How does an antibody grip a surface where greasy and charged side chains lie side by side? This site on a putative endonuclease from Bacteroidota mixes aromatic and aliphatic groups with acids and bases, across helices, strands and loops. Burying nonpolar surface is generally favorable, but burying a charge without a partner is costly.

The target sequence, possibly one domain of the protein: MKEYYVYILKCKDGSYYTGITNDMDRRLWEHREGINVKCYTYRRRPVELVYFETFIDVNQAIAFEKQVKGGQEKESSYY

The starting antibody Fv: VH: EVQLQQSGTVLARPGASVKMSCEASGYTSTFYIMHWVKQRPGQGLEWIGAIMARSGKTSYIQKFKGKAKLTAVTSTTSVYMELSSLTNEDSAVYYCTLYDLRNSRDYWGQGTLVTVSA VL: EIVLTQSPVTLSVTPGDSVSLSCRASRDIYENLHWFQQTSHESPRLLIKYAYVLESGIPSRFSGSGSGTDFTLSINSVETEDFGMYFCQQFDNYIATFGGGTKLEIK

This is the structural model for those sequences.
């Protein structure tokens, strides 16, 4: 059974990042360690997990992520 | 307050295996990575590998692939490291360290001394 | 695997001196370098992460700088509790490595 997560990180500069993943501990570790230097969070570390929601249905997770990002930059919220 | 408790001193013979433990008390999340670090007497720190507590996925530095095996028990926040085919080079203190993925805090255990002798 | 080379191997100083410790990476690691202190056979503790971010509870006399391959840990006015070993660490592609360490000792 696969689980999907929509999560929100609070960045060092007070901004927020919303993401979607099927592997929460890996993705959180990647944010922490700066695996992708082009990621929004890279130069805004350390980050803090302030919210997450779990889904079994990937389409519900995607729909929820879009809803959460309704007032945010659309390009930063793509899958 | 989060504290990491490691298992006690091990005396072992060459060729044997040892399994040591690291348990987090005062910690209730599954969003953490447990890292393991080796330190021989009077020497520096060597990173061994890590295990993601939630998924059980592991990463090892090349030197320790096949030498170290990490496992986790999520119900008790316990992580284990097994070292196989022991030699004198494995005589060291082994530290576990918990990387809290929620808040980016780190915690270190007190170390486990392993002594390998004939 | 990325090699971190620390220098000097040993640094002998008097309390009150200001010092700099070097860590050089075998390839570009951007700002993904961390500094640890280890005193008196105790467990290491994190001082600085991401090259320059001071860990909570660490005195402000410690600072870090650098990017890419060359990194520096600075201690402004060394205190007696600062003597011990200092290690840099990097993390890349799910694998970490440590430098060989610098021993800070009393002159």
């Amino acid at each position: 059974m696969k689980e999907y997560y929509v999560y929100i990180l609070k960045c060092k500069d007070g901004s927020y990042y919303t993401g979607i993943t099927n592997d929460m501990d890996r993705r959180l570790w990647e944010h922490r360690e700066g695996i992708n230097v082009k990621c929004y969070t890279y130069r805004r570390r350390p980050v803090e997990l302030v919210y997450f929601e779990t889904f079994i249905d990937v389409n519900q997770a995607i729909a929820f992520e879009k809803q959460v990002k309704g007032g945010q930059e659309k390009e930063s919220s793509y899958y | 307050e989060v504290q990491l408790q490691q298992s006690g001193t091990v005396l072992a013979r060459p060729g044997a295996s040892v399994k040591m433990s690291c348990e987090a008390s005062g910690y209730t999340s599954t969003f953490y990575i447990m890292h393991w670090v080796k330190q021989r007497p009077g020497q520096g720190l060597e990173w061994i590998g890590a295990i993601m507590a939630r998924s059980g996925k592991t990463s090892y530095i090349q030197k320790f692939k096949g030498k170290a095996k990490l496992t986790a028990v999520t119900s008790t926040t316990s992580v284990y490291m097994e070292l196989s085919s022991l030699t004198n080079e494995d005589s060291a203190v082994y530290y576990c360290t918990l990387y809290d993925l929620r808040n980016s805090r780190d915690y270190w255990g007190q170390g486990t001394l392993v002594t390998v002798s004939a | 695997e990325i090699v971190l080379t620390q220098s000097p191997v040993t640094l002998s100083v008097t309390p009150g001196d200001s010092v700099s410790l070097s860590c050089r990476a075998s390839r570009d690691i951007y700002e993904n370098l961390h500094w640890f202190q280890q005193t008196s056979h105790e467990s290491p503790r994190l001082l600085i992460k991401y090259a320059y971010v001071l860990e909570s509870g660490i005195p402000s006399r410690f600072s870090g700088s650098g990017s890419g391959t060359d990194f520096t840990l600075s201690i402004n006015s060394v205190e007696t509790e600062d003597f011990g070993m200092y290690f840099c660490q990097q993390f890349d592609n799910y694998i970490a490595t440590f430098g060989g360490g610098t021993k800070l000792e009393i002159k």

Every structure and outcome here is a computational prediction, and none comes from an assay. Binder residues are marked heavy or light, and the others belong to the target. Numbering is sequential along each chain. Each mutant is built on the running best, initially the starting Fv, and compared with it.

How would light p.His34Asn with light p.Tyr50Glu change the interaction with the target?

Prediction: It likely wouldn't change it. In CDR-L2, light Tyr50 hydrogen-bonds to the backbone of target Arg32 and rests on Arg45 and Pro46; glutamate keeps only the Arg45 contact. In CDR-L1, asparagine loses a faint touch on Glu33. An acid beside arginine may offset these losses. The running best stands.

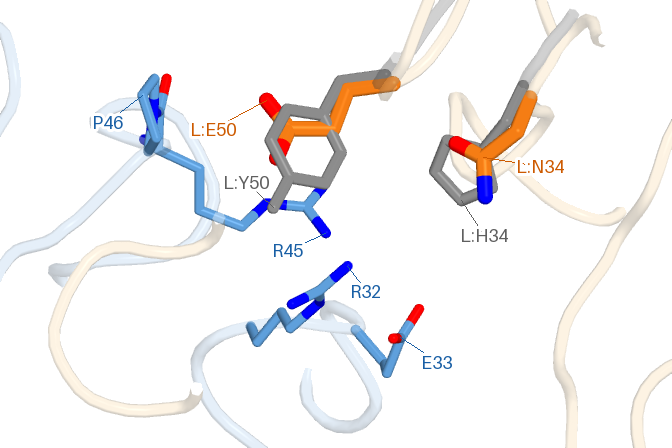
Light p.Tyr50Glu and p.His34Asn near target Arg32, Glu33, Arg45 and Pro46, with old side chains gray, new ones orange and target residues blue. Throughout, dashed lines are the polar contacts of just the one model drawn; the text follows the consensus of the predictions, so the two can differ.

Should light p.Tyr50Trp with light p.Phe91Ile be considered a downgrade from the running best?

Prediction: No, essentially a lateral move. Tryptophan, another aromatic hydrogen-bond donor, preserves the tyrosine's contacts. In CDR-L3, light Phe91 lies against target Trp29, Glu33 and Ile35, whereas the smaller isoleucine reaches only Glu33. That loss appears tolerable, but neither replacement is kept.

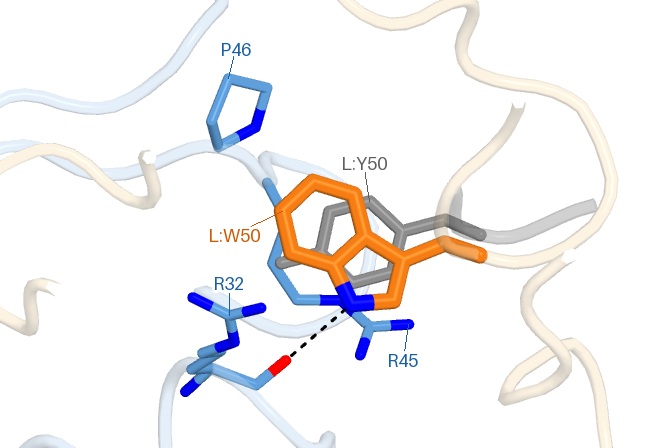
Light p.Tyr50Trp beside target Arg32, Arg45 and Pro46.

With heavy p.Arg102Leu and light p.Val53Tyr, does the binder become less sticky toward the target?

Prediction: No, about equally sticky. Heavy Arg102 in CDR-H3 touches target Leu49 and pairs with it backbone to backbone. Leucine does both, which suggests the charge is dispensable. In CDR-L2, tyrosine turns valine's glancing contacts with Lys12 and Pro46 into packing. With no net gain, the pair is set aside.

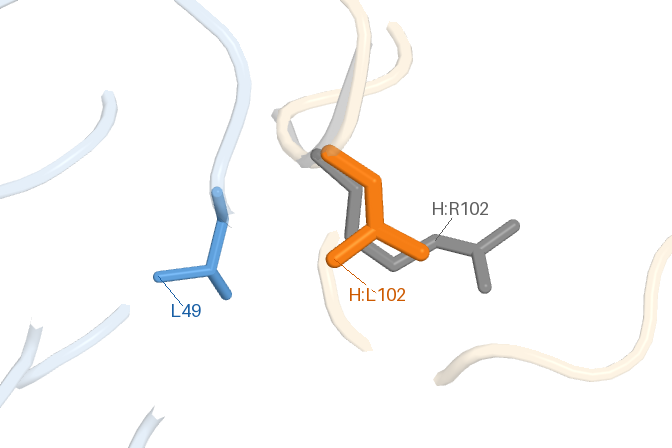
Heavy p.Arg102Leu beside target Leu49.

What would light p.Tyr50Leu with light p.Tyr94Thr do to the interaction?

Prediction: It would weaken it. Leucine still covers target Arg45 and Pro46 but cannot donate the hydrogen bond to Arg32. Light Tyr94 in CDR-L3 lies along Arg26, Trp29 and Glu30 and hydrogen-bonds to Glu30; the short threonine makes no lasting contact. Since light position 50 has tolerated other changes, losing light Tyr94 is the likelier cause. Both replacements are dropped.

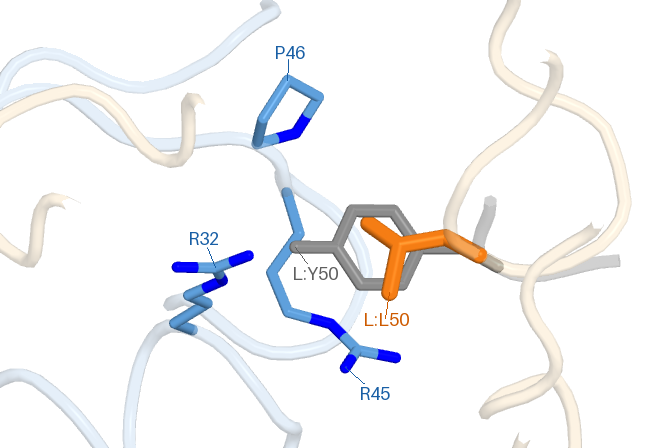
Light p.Tyr50Leu near target Arg32, Arg45 and Pro46.

Is heavy p.Ser104Arg with light p.Tyr94Phe a downgrade?

Prediction: Yes, a large one, with no reliable binding pose, so it is discarded. Heavy Ser104 in CDR-H3 hydrogen-bonds to the backbone of target Val47, where arginine may be too bulky. Phenylalanine lacks the hydroxyl that light Tyr94 offers Glu30. Either change could be responsible.

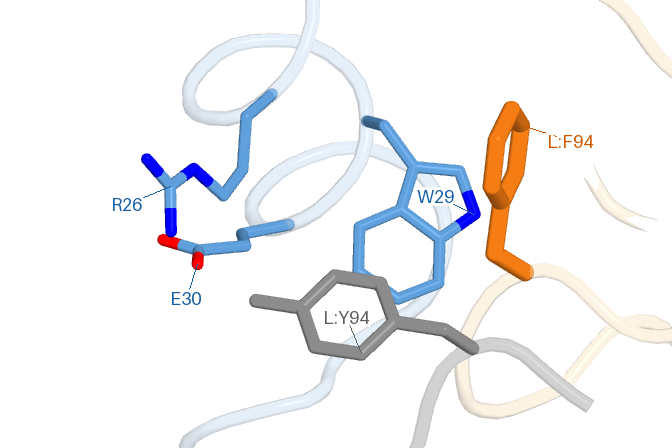
Light p.Tyr94Phe with target Arg26, Trp29 and Glu30.

Do heavy p.Phe31Glu and light p.Asn32Leu make the binder less sticky?

Prediction: Yes, far less, and the complex cannot be placed with confidence. Heavy Phe31 in CDR-H1 occupies a greasy patch of target Met24, Leu28, Leu49 and Phe52, probably a poor home for a carboxylate. Light Asn32 in CDR-L1 hydrogen-bonds to Arg45 and the Gly34 backbone, which a leucine side chain cannot do. Both original residues stay.

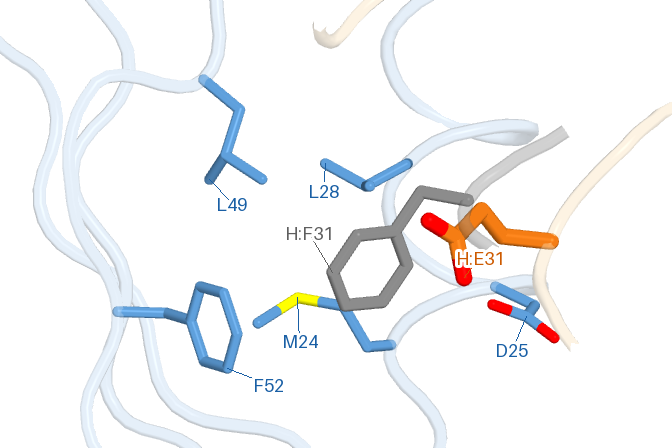
Heavy p.Phe31Glu with target Met24, Asp25, Leu28, Leu49 and Phe52.

How would heavy p.Ile33Val with light p.Ala96Ser affect binding?

Prediction: It would strengthen it. Valine in CDR-H1 sits against target Trp29 just as isoleucine does, with one carbon fewer. Neither alanine nor serine at light position 96, in CDR-L3, holds a steady contact with the target. The contacts do not explain the gain, but this mutant becomes the running best.

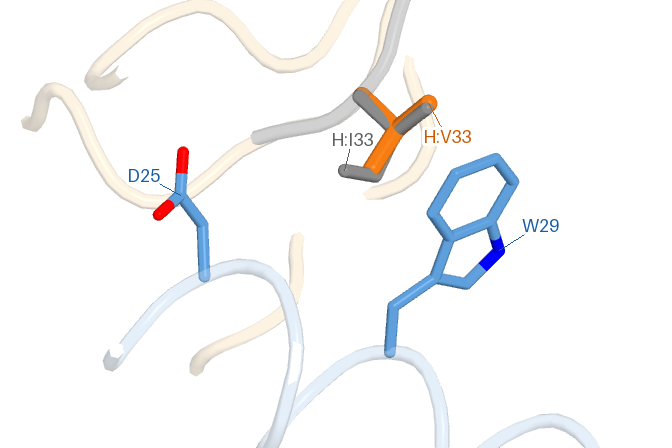
Heavy p.Ile33Val near target Asp25 and Trp29.

Would heavy p.Val33Leu with heavy p.Ala50Trp be a step down?

Prediction: No, a step sideways. Leucine maintains the contact with target Trp29. In CDR-H2, alanine touches that ring but the much larger tryptophan does not, and heavy His35 and heavy Met52 lose it too. Heavy Arg54 gains a salt bridge with Asp25, perhaps compensating. The running best is unchanged.

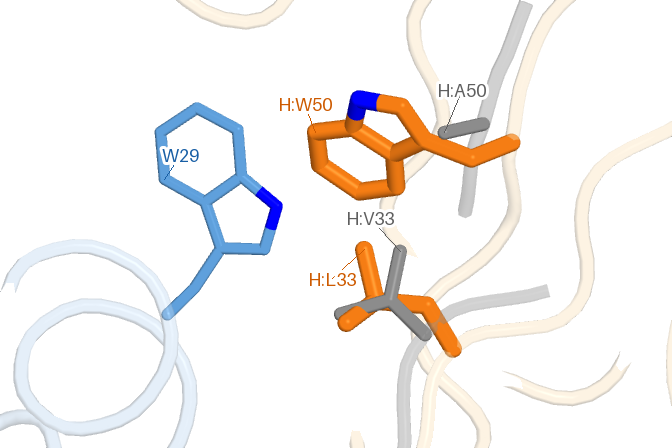
Heavy p.Val33Leu and p.Ala50Trp around target Trp29.

With heavy p.Asp100Asn and light p.Tyr30Ile, does the grip loosen?

Prediction: Yes, greatly. Heavy Asp100 in CDR-H3 only grazes target Arg32, and asparagine loses that contact. In CDR-L1, isoleucine retains the tyrosine's packing with Val37 and adds Tyr42. These shifts hardly explain so large a fall; the aspartate may matter through its charge or by shaping its loop. Neither replacement is kept.

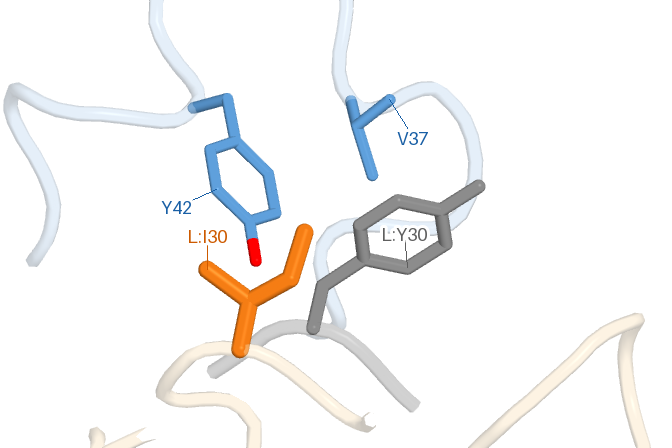
Light p.Tyr30Ile beside target Val37 and Tyr42.

How would heavy p.Arg105Lys with heavy p.Asp106Tyr alter the interaction?

Prediction: It would weaken it sharply. In CDR-H3, lysine gives up arginine's slight contact with target Arg32. Tyrosine abolishes the salt bridge from heavy Asp106 to Arg32 and merely brushes Glu33. Leaving Arg32 without its acidic partner is a plausible cause, though heavy Lys57 also comes near the like-charged Arg26. The mutant is rejected.

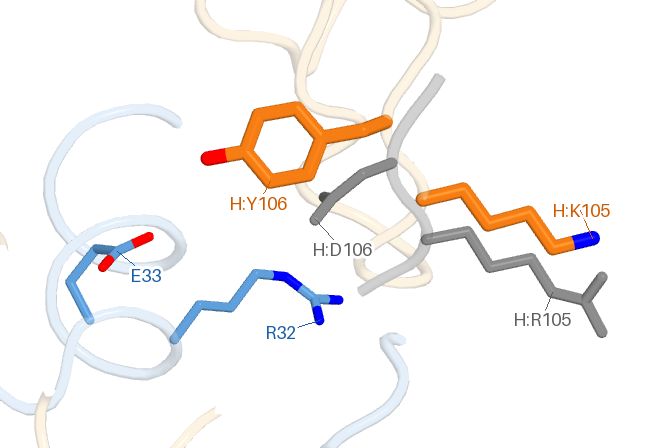
Heavy p.Asp106Tyr and p.Arg105Lys near target Arg32 and Glu33.

Should heavy p.Arg54Gln with heavy p.Ser104Arg count as a downgrade?

Prediction: Yes, a severe one, lacking any trustworthy pose. Heavy Arg54 in CDR-H2 forms a salt bridge with target Glu3 and hydrogen-bonds to Tyr5 and Asp25; neutral glutamine cannot supply the charge. Arginine at heavy position 104 again displaces the serine that bonds to Val47. Its recurrence is suggestive, but it is never tested alone. The running best stands.

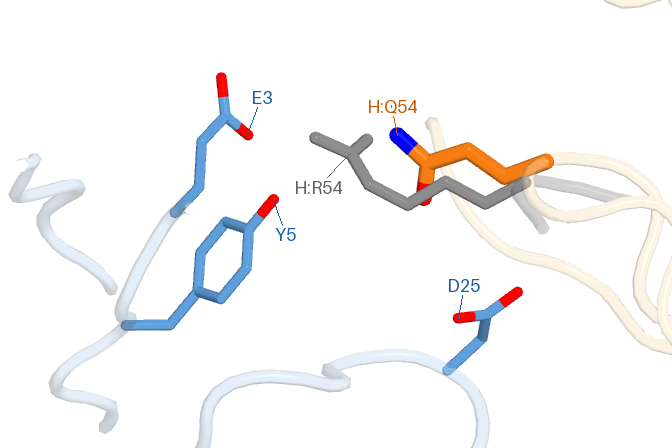
Heavy p.Arg54Gln laid onto the earlier design's pose, with target Glu3, Tyr5 and Asp25.

Is the binder less sticky with heavy p.Val33Lys and heavy p.Met52His?

Prediction: Yes, much less, and its position on the target becomes uncertain. Heavy Val33 touches target Trp29, while heavy Met52 in CDR-H2 spans Asp25, Arg26 and Trp29. A charged lysine and a polar histidine probably make poor substitutes for this nonpolar cover. Both are dropped.

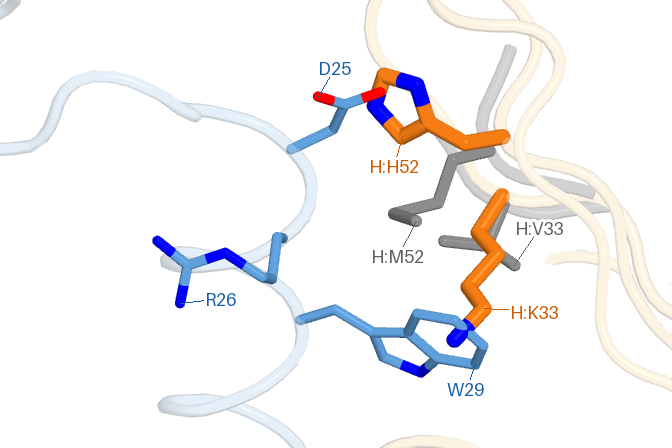
Heavy p.Met52His and p.Val33Lys laid onto the earlier design's pose, with target Asp25, Arg26 and Trp29.

What would heavy p.Met52Ile with heavy p.Tyr99Asn do to binding?

Prediction: It would strengthen it. Isoleucine lets go of target Arg26 but keeps nonpolar contact with Asp25 and Trp29. In CDR-H3, asparagine preserves tyrosine's packing with Arg32 and adds a hydrogen bond to it. Heavy Arg54 also trades a backbone hydrogen bond with Asp25 for a salt bridge. Better polar pairing may explain the gain, and both replacements enter the running best.

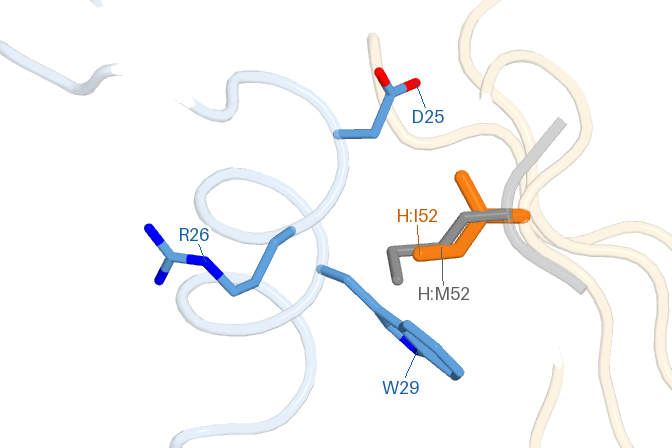
Heavy p.Met52Ile beside target Asp25, Arg26 and Trp29.

Is heavy p.Ser104Thr with light p.His34Asn a downgrade from the running best?

Prediction: No, roughly level. Threonine exchanges serine's bond to target Val47 for a backbone hydrogen bond with Arg32 and packing against Arg32 and Pro46. Asparagine again loses the faint Glu33 contact. A small hydroxyl side chain seems to fit heavy position 104 either way, and the running best stays.

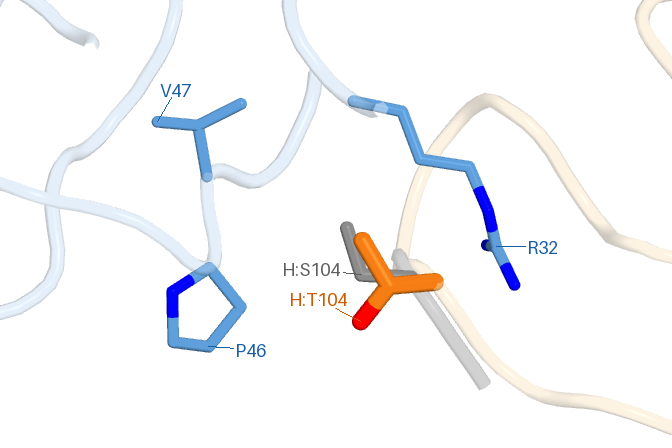
Heavy p.Ser104Thr near target Arg32, Pro46 and Val47.

Do heavy p.Asn103Thr and heavy p.Asp106Glu reduce stickiness?

Prediction: Yes, it becomes less sticky. In CDR-H3, threonine skims target Val47 and Glu48 as asparagine does, and glutamate retains the salt bridge to Arg32. The contacts offer no clear explanation, although the longer acid might strain the loop. This pair is not carried forward.

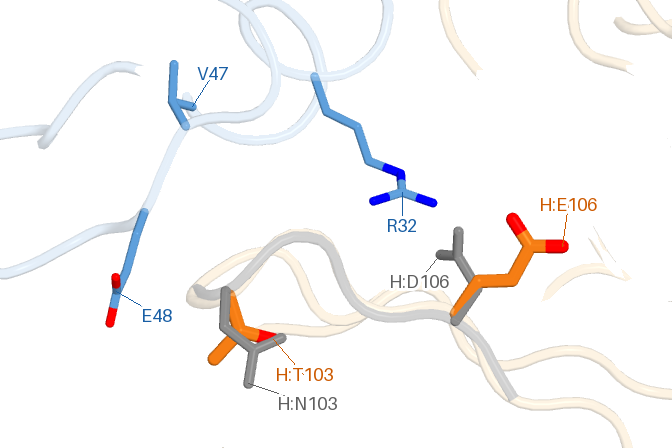
Heavy p.Asn103Thr and p.Asp106Glu with target Arg32, Val47 and Glu48.

How would heavy p.Asn103Thr with light p.Ser96Ala change the interaction?

Prediction: It would strengthen it, giving a new running best. Threonine still only skims target Val47 and Glu48, and the restored light Ala96 makes no steady contact. Heavy Phe31 regains packing with Leu49, hinting at an indirect effect. Threonine's presence here casts suspicion on heavy Glu106 in the previous mutant.

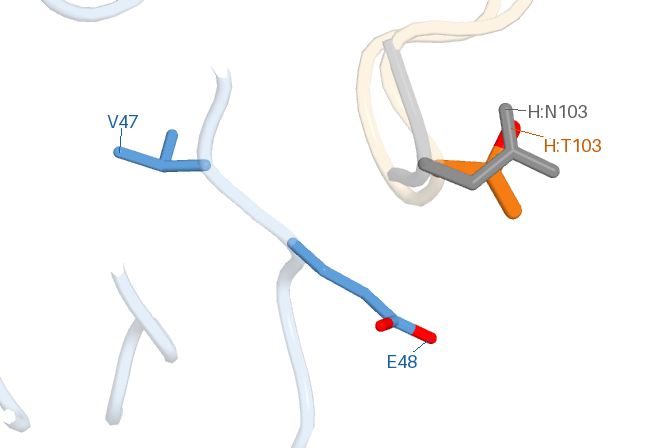
Heavy p.Asn103Thr beside target Val47 and Glu48.

Should heavy p.Val33Ile with heavy p.Arg54Lys be considered a downgrade?

Prediction: Yes, a downgrade. Isoleucine still meets target Trp29. Lysine stays against Asp25 but loses arginine's salt bridge to it and the hydrogen bond to Tyr5. The broad guanidinium group may matter beyond its charge, though the isoleucine could contribute too. Neither is adopted.

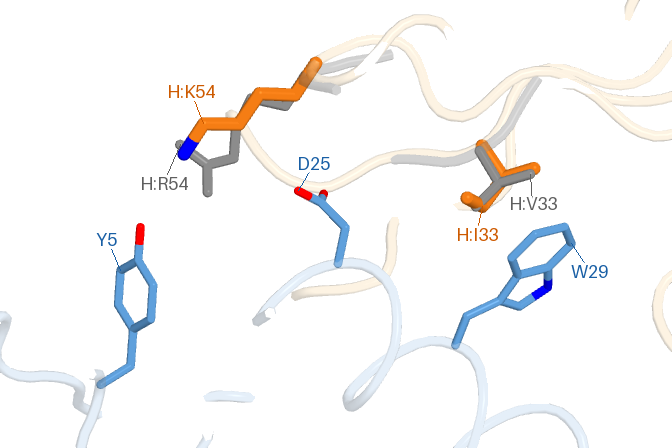
Heavy p.Arg54Lys and p.Val33Ile with target Tyr5, Asp25 and Trp29.

The overall best carries heavy p.Ile33Val, p.Met52Ile, p.Tyr99Asn and p.Asn103Thr, with the light chain back at its starting sequence. It is predicted to bind far better than the start, through a confidently modelled interface.

Its sequence: VH: EVQLQQSGTVLARPGASVKMSCEASGYTSTFYVMHWVKQRPGQGLEWIGAIIARSGKTSYIQKFKGKAKLTAVTSTTSVYMELSSLTNEDSAVYYCTLNDLRTSRDYWGQGTLVTVSA VL: EIVLTQSPVTLSVTPGDSVSLSCRASRDIYENLHWFQQTSHESPRLLIKYAYVLESGIPSRFSGSGSGTDFTLSINSVETEDFGMYFCQQFDNYIATFGGGTKLEIK

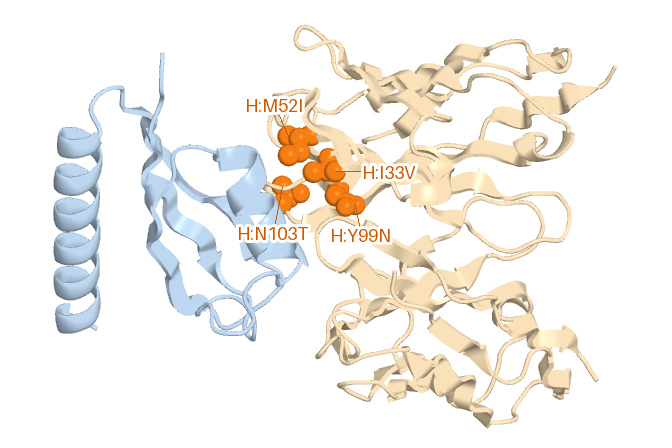
The final complex, with the target pale blue, the binder pale orange and side chains that differ from the start as orange spheres.

What does this target want? With every replacement tested in a pair, the lessons are inferences. The predictions favor nonpolar cover for target Trp29 from heavy Val33, Ile52 and Leu101, with heavy Phe31 on the neighboring greasy patch. They favor specific polar partners around it: heavy Asn99 and Asp106 for target Arg32, heavy Arg54 for Asp25 and Tyr5, light Tyr94 for Glu30, and light Asn32 for Gly34 and Arg45. Heavy position 102 appears to work largely through its backbone, and light position 50 accepts varied side chains.

The predictions argue against charges at heavy positions 31 and 33, arginine in place of a small hydroxyl residue at heavy position 104, and removing the acids at heavy positions 100 and 106. Even swaps that preserve charge, at heavy positions 54 and 106, appear in mutants predicted to bind more weakly, so side-chain shape deserves as much care as charge.